Scientist: The target is a phosphohistidine phosphatase from Cyclobacteriaceae: MKKIILVRHGKSAWDRPFLADHDRPLAERGLRDLPLMADRLVARMVKPSLFLSSSATRAVQTAEILANHFQYPLEEIQIEKNLYHSHPEIILKYLRMQKDKYDTILVFGHNPGFNDLIEYLGKPIDNLPTSGQCGFKFDTDHWSEISPNNASFWFIDYPKKKTR

The starting design is a 74-residue minibinder: MTAAERARARIRLHAEYVEENIEAIRRLKAQAGGMSDEERENSEERIEDHSSNARHNIDKFFDALDEYEREAAQ

Predicted complex (target, then binder):
Amino acid sequence: MKKIILVRHGKSAWDRPFLADHDRPLAERGLRDLPLMADRLVARMVKPSLFLSSSATRAVQTAEILANHFQYPLEEIQIEKNLYHSHPEIILKYLRMQKDKYDTILVFGHNPGFNDLIEYLGKPIDNLPTSGQCGFKFDTDHWSEISPNNASFWFIDYPKKKTR
Amino acid sequence: MTAAERARARIRLHAEYVEENIEAIRRLKAQAGGMSDEERENSEERIEDHSSNARHNIDKFFDALDEYEREAAQ
Repeated sequence: MKKIILVRHGKSAWDRPFLADHDRPLAERGLRDLPLMADRLVARMVKPSLFLSSSATRAVQTAEILANHFQYPLEEIQIEKNLYHSHPEIILKYLRMQKDKYDTILVFGHNPGFNDLIEYLGKPIDNLPTSGQCGFKFDTDHWSEISPNNASFWFIDYPKKKTR
Repeated sequence: MTAAERARARIRLHAEYVEENIEAIRRLKAQAGGMSDEERENSEERIEDHSSNARHNIDKFFDALDEYEREAAQ
């Protein structure tokens, strides 16, 4: 059984209009929402074995916040330039290359690519909001074999989702 | 394929992705009537996401163009 959790970066800042899009950092709202969402993910008793992140500043900052909540070493976050605004096929390519010793991978990335990947894996959604989390399980022991045919929806969570 | 041919293919691919993001923005703006506050906020975030992705693909288009020019000069 292989598992992924797609973690969309937190709300990003637009207050520095000449920054390249890649370099826009988290906004105050993102910094406020992400620790709360990290706590909710920890409460699911998830044991992440790899953090795989887009190189965009907002994605790396999101990964670092969650890594601290999971006591995951920041230097072990795998940062990939090609995951910045990547298409579902590229996201799956990077997942399929991972070592089979990893059983649960958190992927930090962007919409619309994440919305498209979630639908491709068989879960119709409108939108995964910023700081949102969407999990899938794959009925295989090998990353190289993950596909829509062995994917099952696990959960979706996001800041404004009502919880009890 | 040669390196120049691969670079030319990437030029076209990134141009197509820019067009797809612009079309998605147009569709989202066309749906604006009758939205709840929650639906409007989601739509605005999606427009921002497509704008961000379009910027990324513009950058990648010019990266591929530079690579093509470099490889085609060999």

Where do they meet?

Colleague: Mainly the binder's second helix lies across target loops bearing Y84, H85, H87, N111, D126, N127 and K160, near the target's strand residue R8 and helical E89, P112 and D116. All structures and outcomes here are computed, with no binding measurements behind them.

Scientist: Round one is Y17F, on the binder's first helix, where the tyrosine rests against target H87. Does it outperform the baseline, our best design so far?

Colleague: No, it is predicted to underperform, with no reliable placement on the target. That suggests the hydroxyl matters.

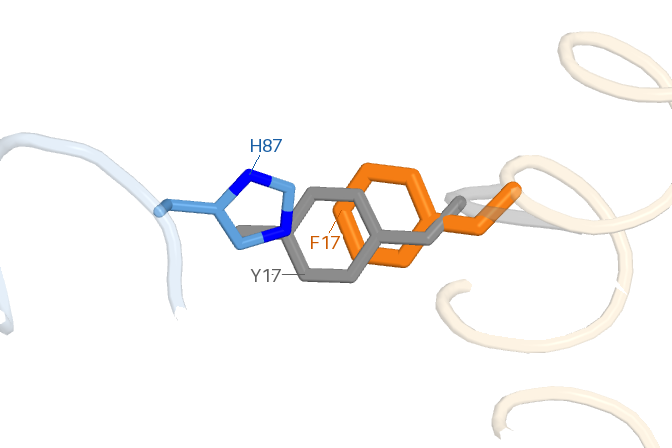
Y17F beside target H87, with the old side chain gray, the new one orange and target residues blue. Each close-up shows one of several predicted models, with close polar atoms joined by dashes; the text goes by what most predictions agree on, which may be fewer bonds.

Scientist: Binder E41, on the second helix, forms salt bridges with target R29 and K160. Would E41W loosen the grip?

Colleague: Yes, greatly, in the prediction. No convincing complex emerges, perhaps because tryptophan cannot pair with those positive charges.

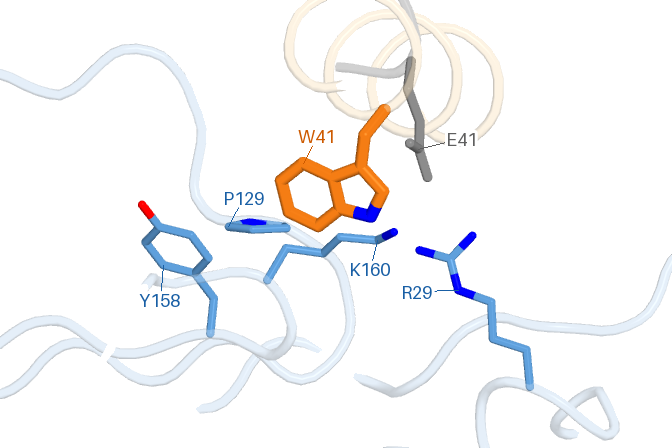
E41W with target R29, P129, Y158 and K160.

Scientist: Is E41Q, at the same salt bridges, a gain or a loss?

Colleague: A predicted loss, though smaller, again without a trustworthy pose. Glutamine keeps the size, so the charge probably counts.

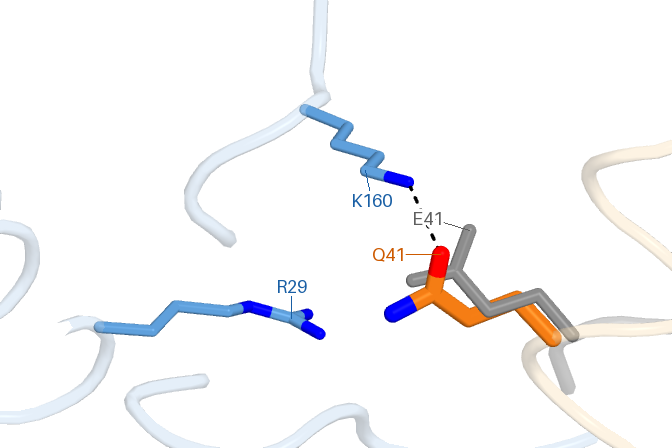
E41Q with target R29 and K160.

Scientist: What are N42Y, E45N, E48D and K60N likely to do together? N42 grazes target N127, E45 engages target R8 and T130, E48 meets target K11 and W14, and K60 has no lasting partner.

Colleague: Likely diminish binding sharply, leaving the pose uncertain. Neutralizing one acid and shortening another may break salt bridges, but no edit is isolated.

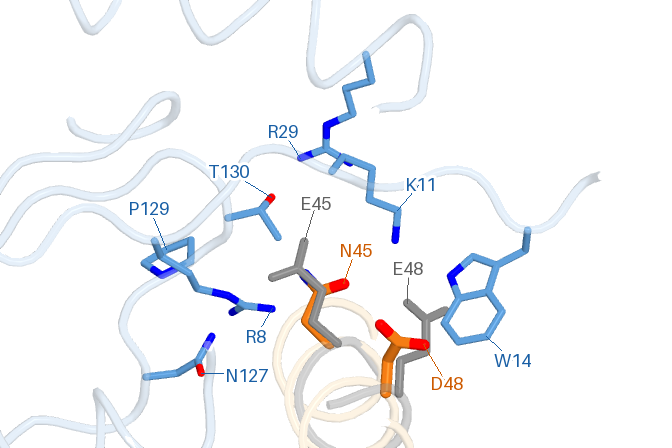
E45N and E48D, overlaid on the earlier pose, with target R8, K11, W14 and R29 among their neighbors.

Scientist: Binder R46 touches target D126 and N127, and N53 touches target H85 and P112. Does R46H with N53Q beat the baseline?

Colleague: No, it is predicted to fall behind. Both replacements keep those partners, but binder E45 loses its hydrogen bond to target T130. The contacts offer no clear explanation.

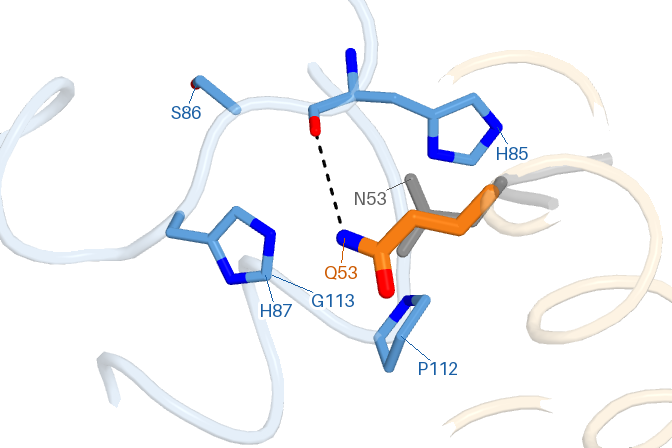
N53Q with target H85, H87 and P112 among its neighbors.

Scientist: Binder D49 pairs with target R8 and lies against N111, while S52 hydrogen-bonds to target D21, R58 and H85. Would D49Q with S52Y weaken the hold?

Colleague: Yes, the modelled hold weakens. Q49 only brushes target R8, Y52 hydrogen-bonds to target Y84, and the binder shifts, losing E41's salt bridges and E45's to target R8. Lost charge or added bulk could be responsible.

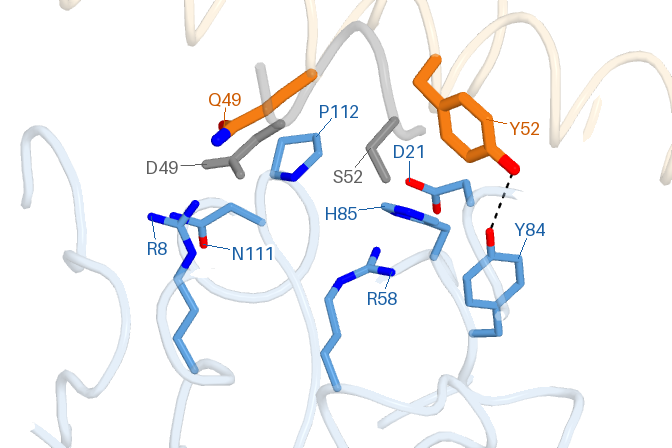
S52Y and D49Q with target R8, D21, Y84 and H85 among their neighbors.

Scientist: A9E changes a first-helix residue with no steady contact, and S52A changes that same hydrogen-bonding serine. Gain or loss?

Colleague: A large predicted gain, so both enter the baseline. E9 finds no partner and A52 hardly reaches the target, while binder N53 gains a hydrogen bond to the target's H85 backbone. Alanine may steady the helix or spare a polar group from burial, but the credit cannot be divided.

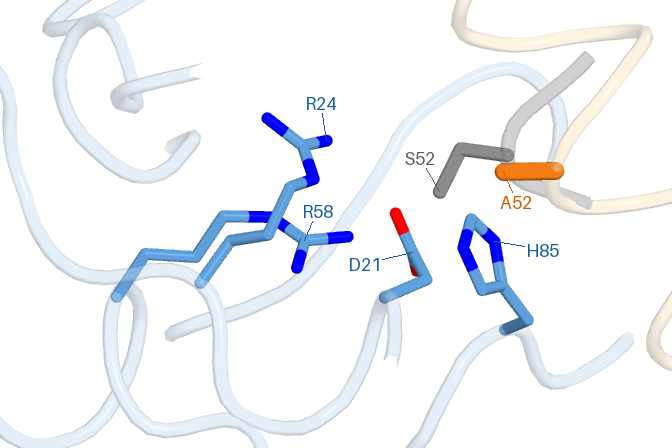
S52A with target D21, R24, R58 and H85.

Scientist: What does Y17F do on this baseline, where Y17 still leans on target H87?

Colleague: It likely diminishes binding a great deal. Phenylalanine keeps that packing, so the contacts leave the drop unexplained.

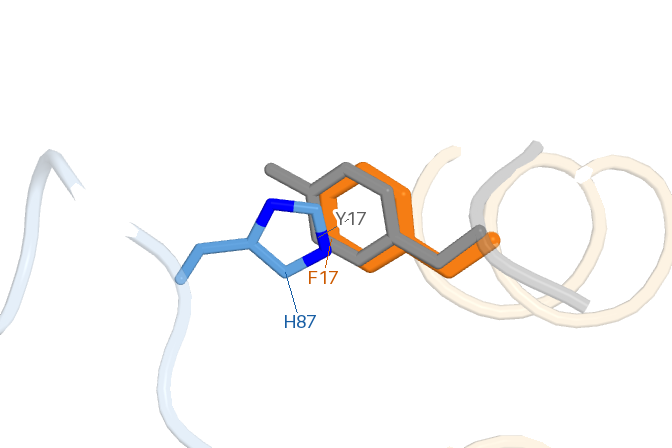
Y17F beside target H87.

Scientist: The binder's own R8 makes no steady target contact. Does R8L outperform the baseline?

Colleague: No, predicted performance is on par, and the baseline stays. Leucine makes no contact either, which probably explains it.

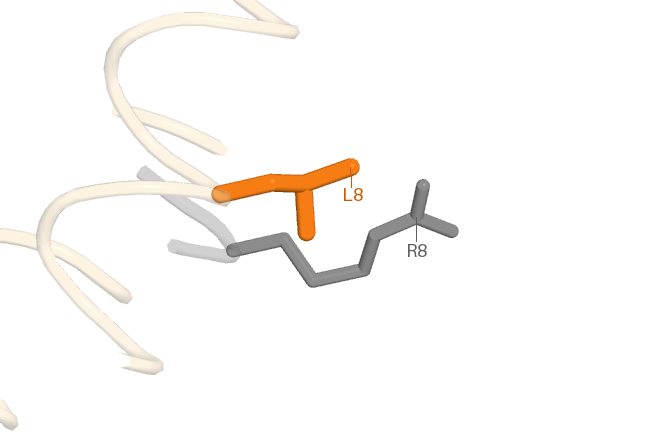
Binder R8L, with no target residue close enough to draw.

Scientist: Binder E16 also lacks a steady partner. Would E16R cost grip?

Colleague: Yes, the computed grip loosens. Arginine finds no partner here, and although binder E38 gains a salt bridge to target K160, the cause of the loss is unclear.

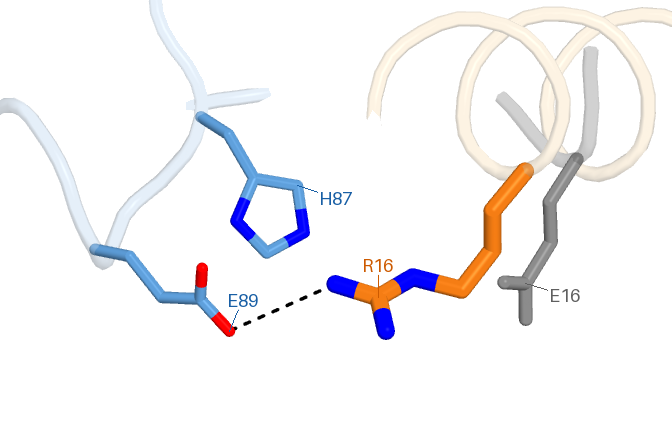
E16R with target H87 and E89.

Scientist: Is Y17F with E45D a gain or a loss? Y17 meets target H87, and E45 now pairs with target K11 and R29.

Colleague: A large predicted loss. F17 keeps its packing, and the shorter D45 switches to target R8 and N127. Y17F alone is already very costly, so E45D cannot be judged.

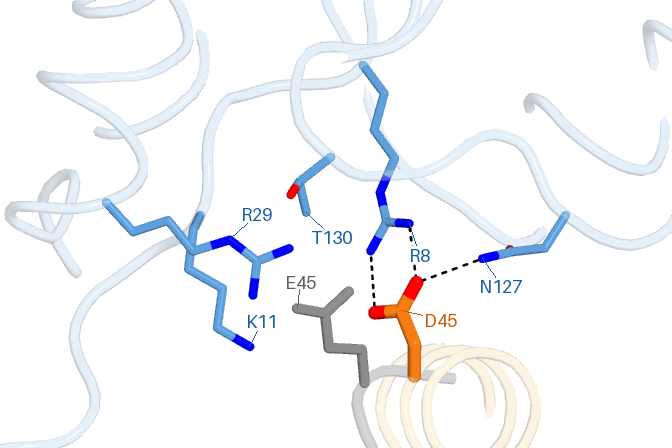
E45D with target R8, K11, R29, N127 and T130.

Scientist: What about E45Q, D49E, A52E and N53R together? E45 and D49 pair with target bases, A52 skims target D21 and H85, and N53 meets target H85 and P112.

Colleague: They likely diminish binding severely, and no dependable pose remains. Three longer side chains may crowd the interface, and position 45 loses its charge, but the effects are entangled.

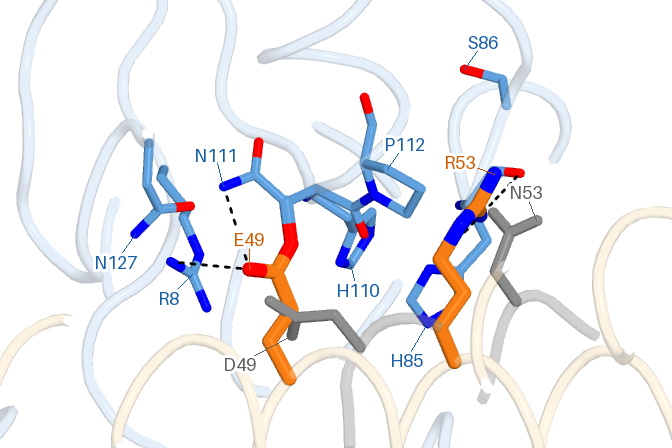
D49E and N53R with target R8, H85, N111 and P112 among their neighbors.

Scientist: Binder R46 has a salt bridge and a backbone hydrogen bond with target D126, and packs against N127. Does R46K surpass the baseline?

Colleague: Yes, it is predicted to, and it is carried forward. Lysine only grazes target N127, but the binder resettles, with L13 against target H87 and I90, and Y17 against target P88. The benefit may come from this closer seating of the first helix.

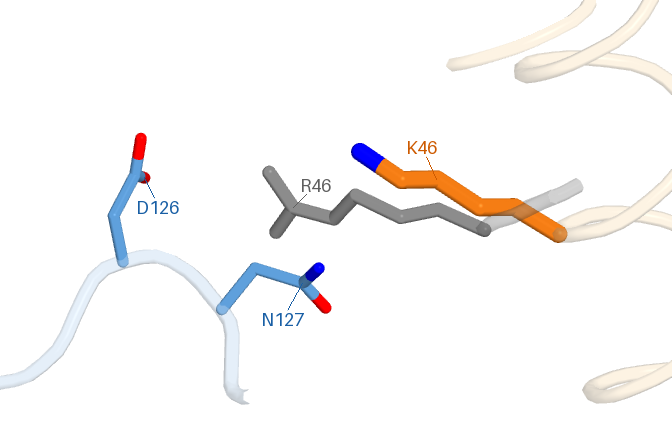
R46K with target D126 and N127.

Scientist: Y17 now also hydrogen-bonds to target D116 and the G113 backbone. Would Y17F lose grip here?

Colleague: Yes, heavily, by prediction, with no credible pose. Those bonds need the hydroxyl, though the earlier losses suggest they are not the whole explanation.

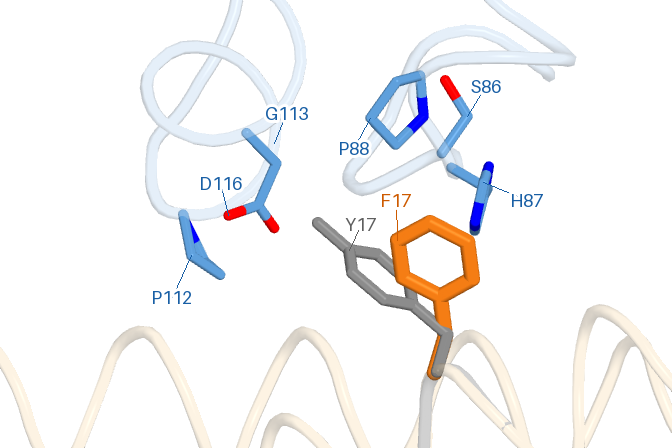
Y17F, overlaid on the earlier pose, with target H87, P88, G113 and D116 among its neighbors.

Scientist: Binder E19 has no lasting target contact. Is E19R a gain or a loss?

Colleague: A predicted loss. Arginine gains no partner, and binder E45 lets go of target K11, so any effect is probably indirect.

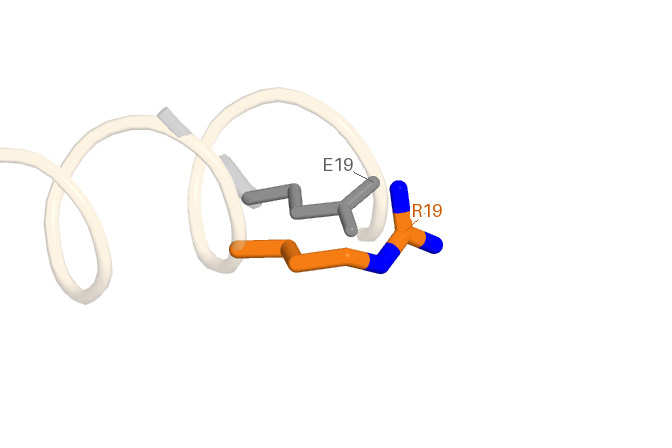
E19R, with no target residue close enough to draw.

Scientist: What are D49S and R55K likely to do? D49 pairs with target R8, while R55 now has no steady contact.

Colleague: Likely diminish binding. S49 hydrogen-bonds to target R8 and packs against N111, and K55 stays free. Giving up the salt bridge is a plausible cause, though not isolated.

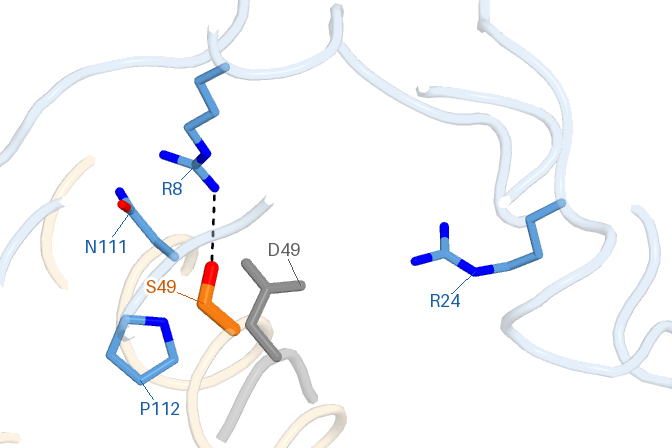
D49S with target R8, R24, N111 and P112.

Scientist: Binder L13 nestles against target H87, E89 and I90. Does L13I improve on the baseline?

Colleague: No, it is predicted to do far worse. Isoleucine loses that patch, the pose moves, and binder Y17 leaves target P88 and D116. Branching nearer the backbone may fit poorly here.

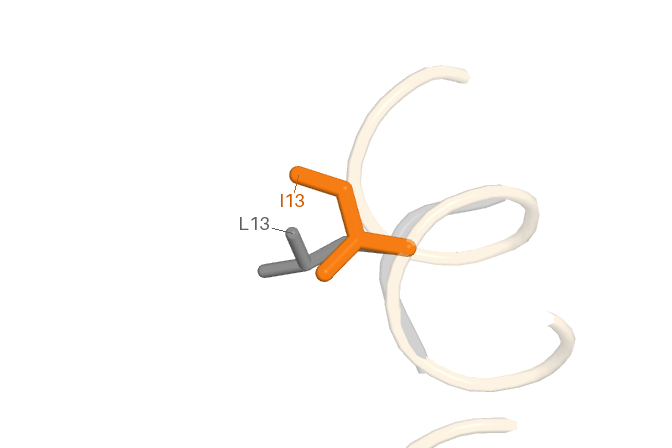
L13I, with the old binder overlaid on the new pose and no target residue close enough to draw.

Scientist: Would E16R, R26E, H50R and N57H together loosen the grip? E16 and R26 lack steady partners, H50 rests on target P112, and N57 hydrogen-bonds to the target's H85 backbone.

Colleague: No, the predicted grip tightens, and all four are kept. R16 pairs with target E89, R50 adds target D116 while keeping P112, H57 retains the backbone bond, and E26 stays free. In the shifted pose, binder Y17 hydrogen-bonds to target E89, while L13 leaves target H87 and I90. The new salt bridges may help, but E16R alone hurt an earlier baseline, so context seems to matter.

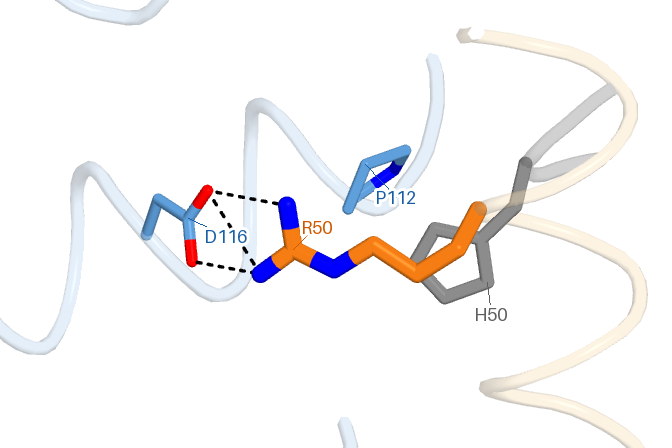
H50R with target P112 and D116.

Scientist: Which design is best overall?

Colleague: That one, with A9E, E16R, R26E, R46K, H50R, S52A and N57H. It has a confidently modelled interface and is predicted to bind far better than the start: MTAAERARERIRLHARYVEENIEAIERLKAQAGGMSDEERENSEEKIEDRSANARHHIDKFFDALDEYEREAAQ

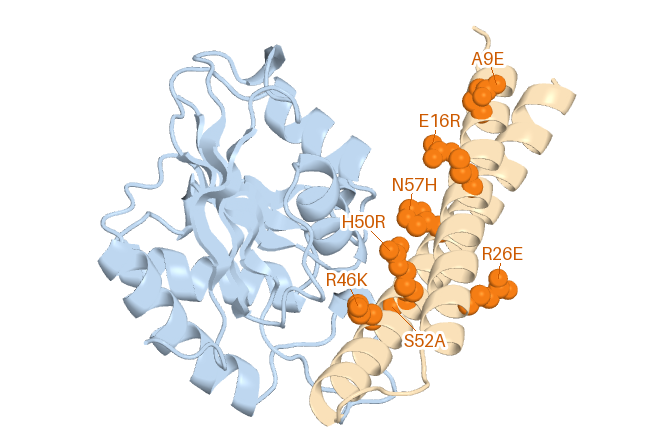
The final complex, with the target pale blue, the binder pale orange and changed side chains as orange spheres.

Scientist: So what does this target want from a binder?

Colleague: The predictions favor acids at binder positions 45 and 49 facing target R8, lysine at 46 beside target D126, and, as part of a combined change, arginines at 16 and 50 facing target E89 and D116. Binder N53, H56 and H57 cover the target's Y84 and H85 loop, with a small alanine at 52. Tyrosine at 17, against target H87, is favored over phenylalanine on every baseline where they are compared.

The predictions discourage isoleucine at 13 and, at least in the starting pose, neutralizing E41. Combinations that remove the charge at 45 or 49, or enlarge 52, also fare poorly, as do lone switches from acid to arginine that find no partner.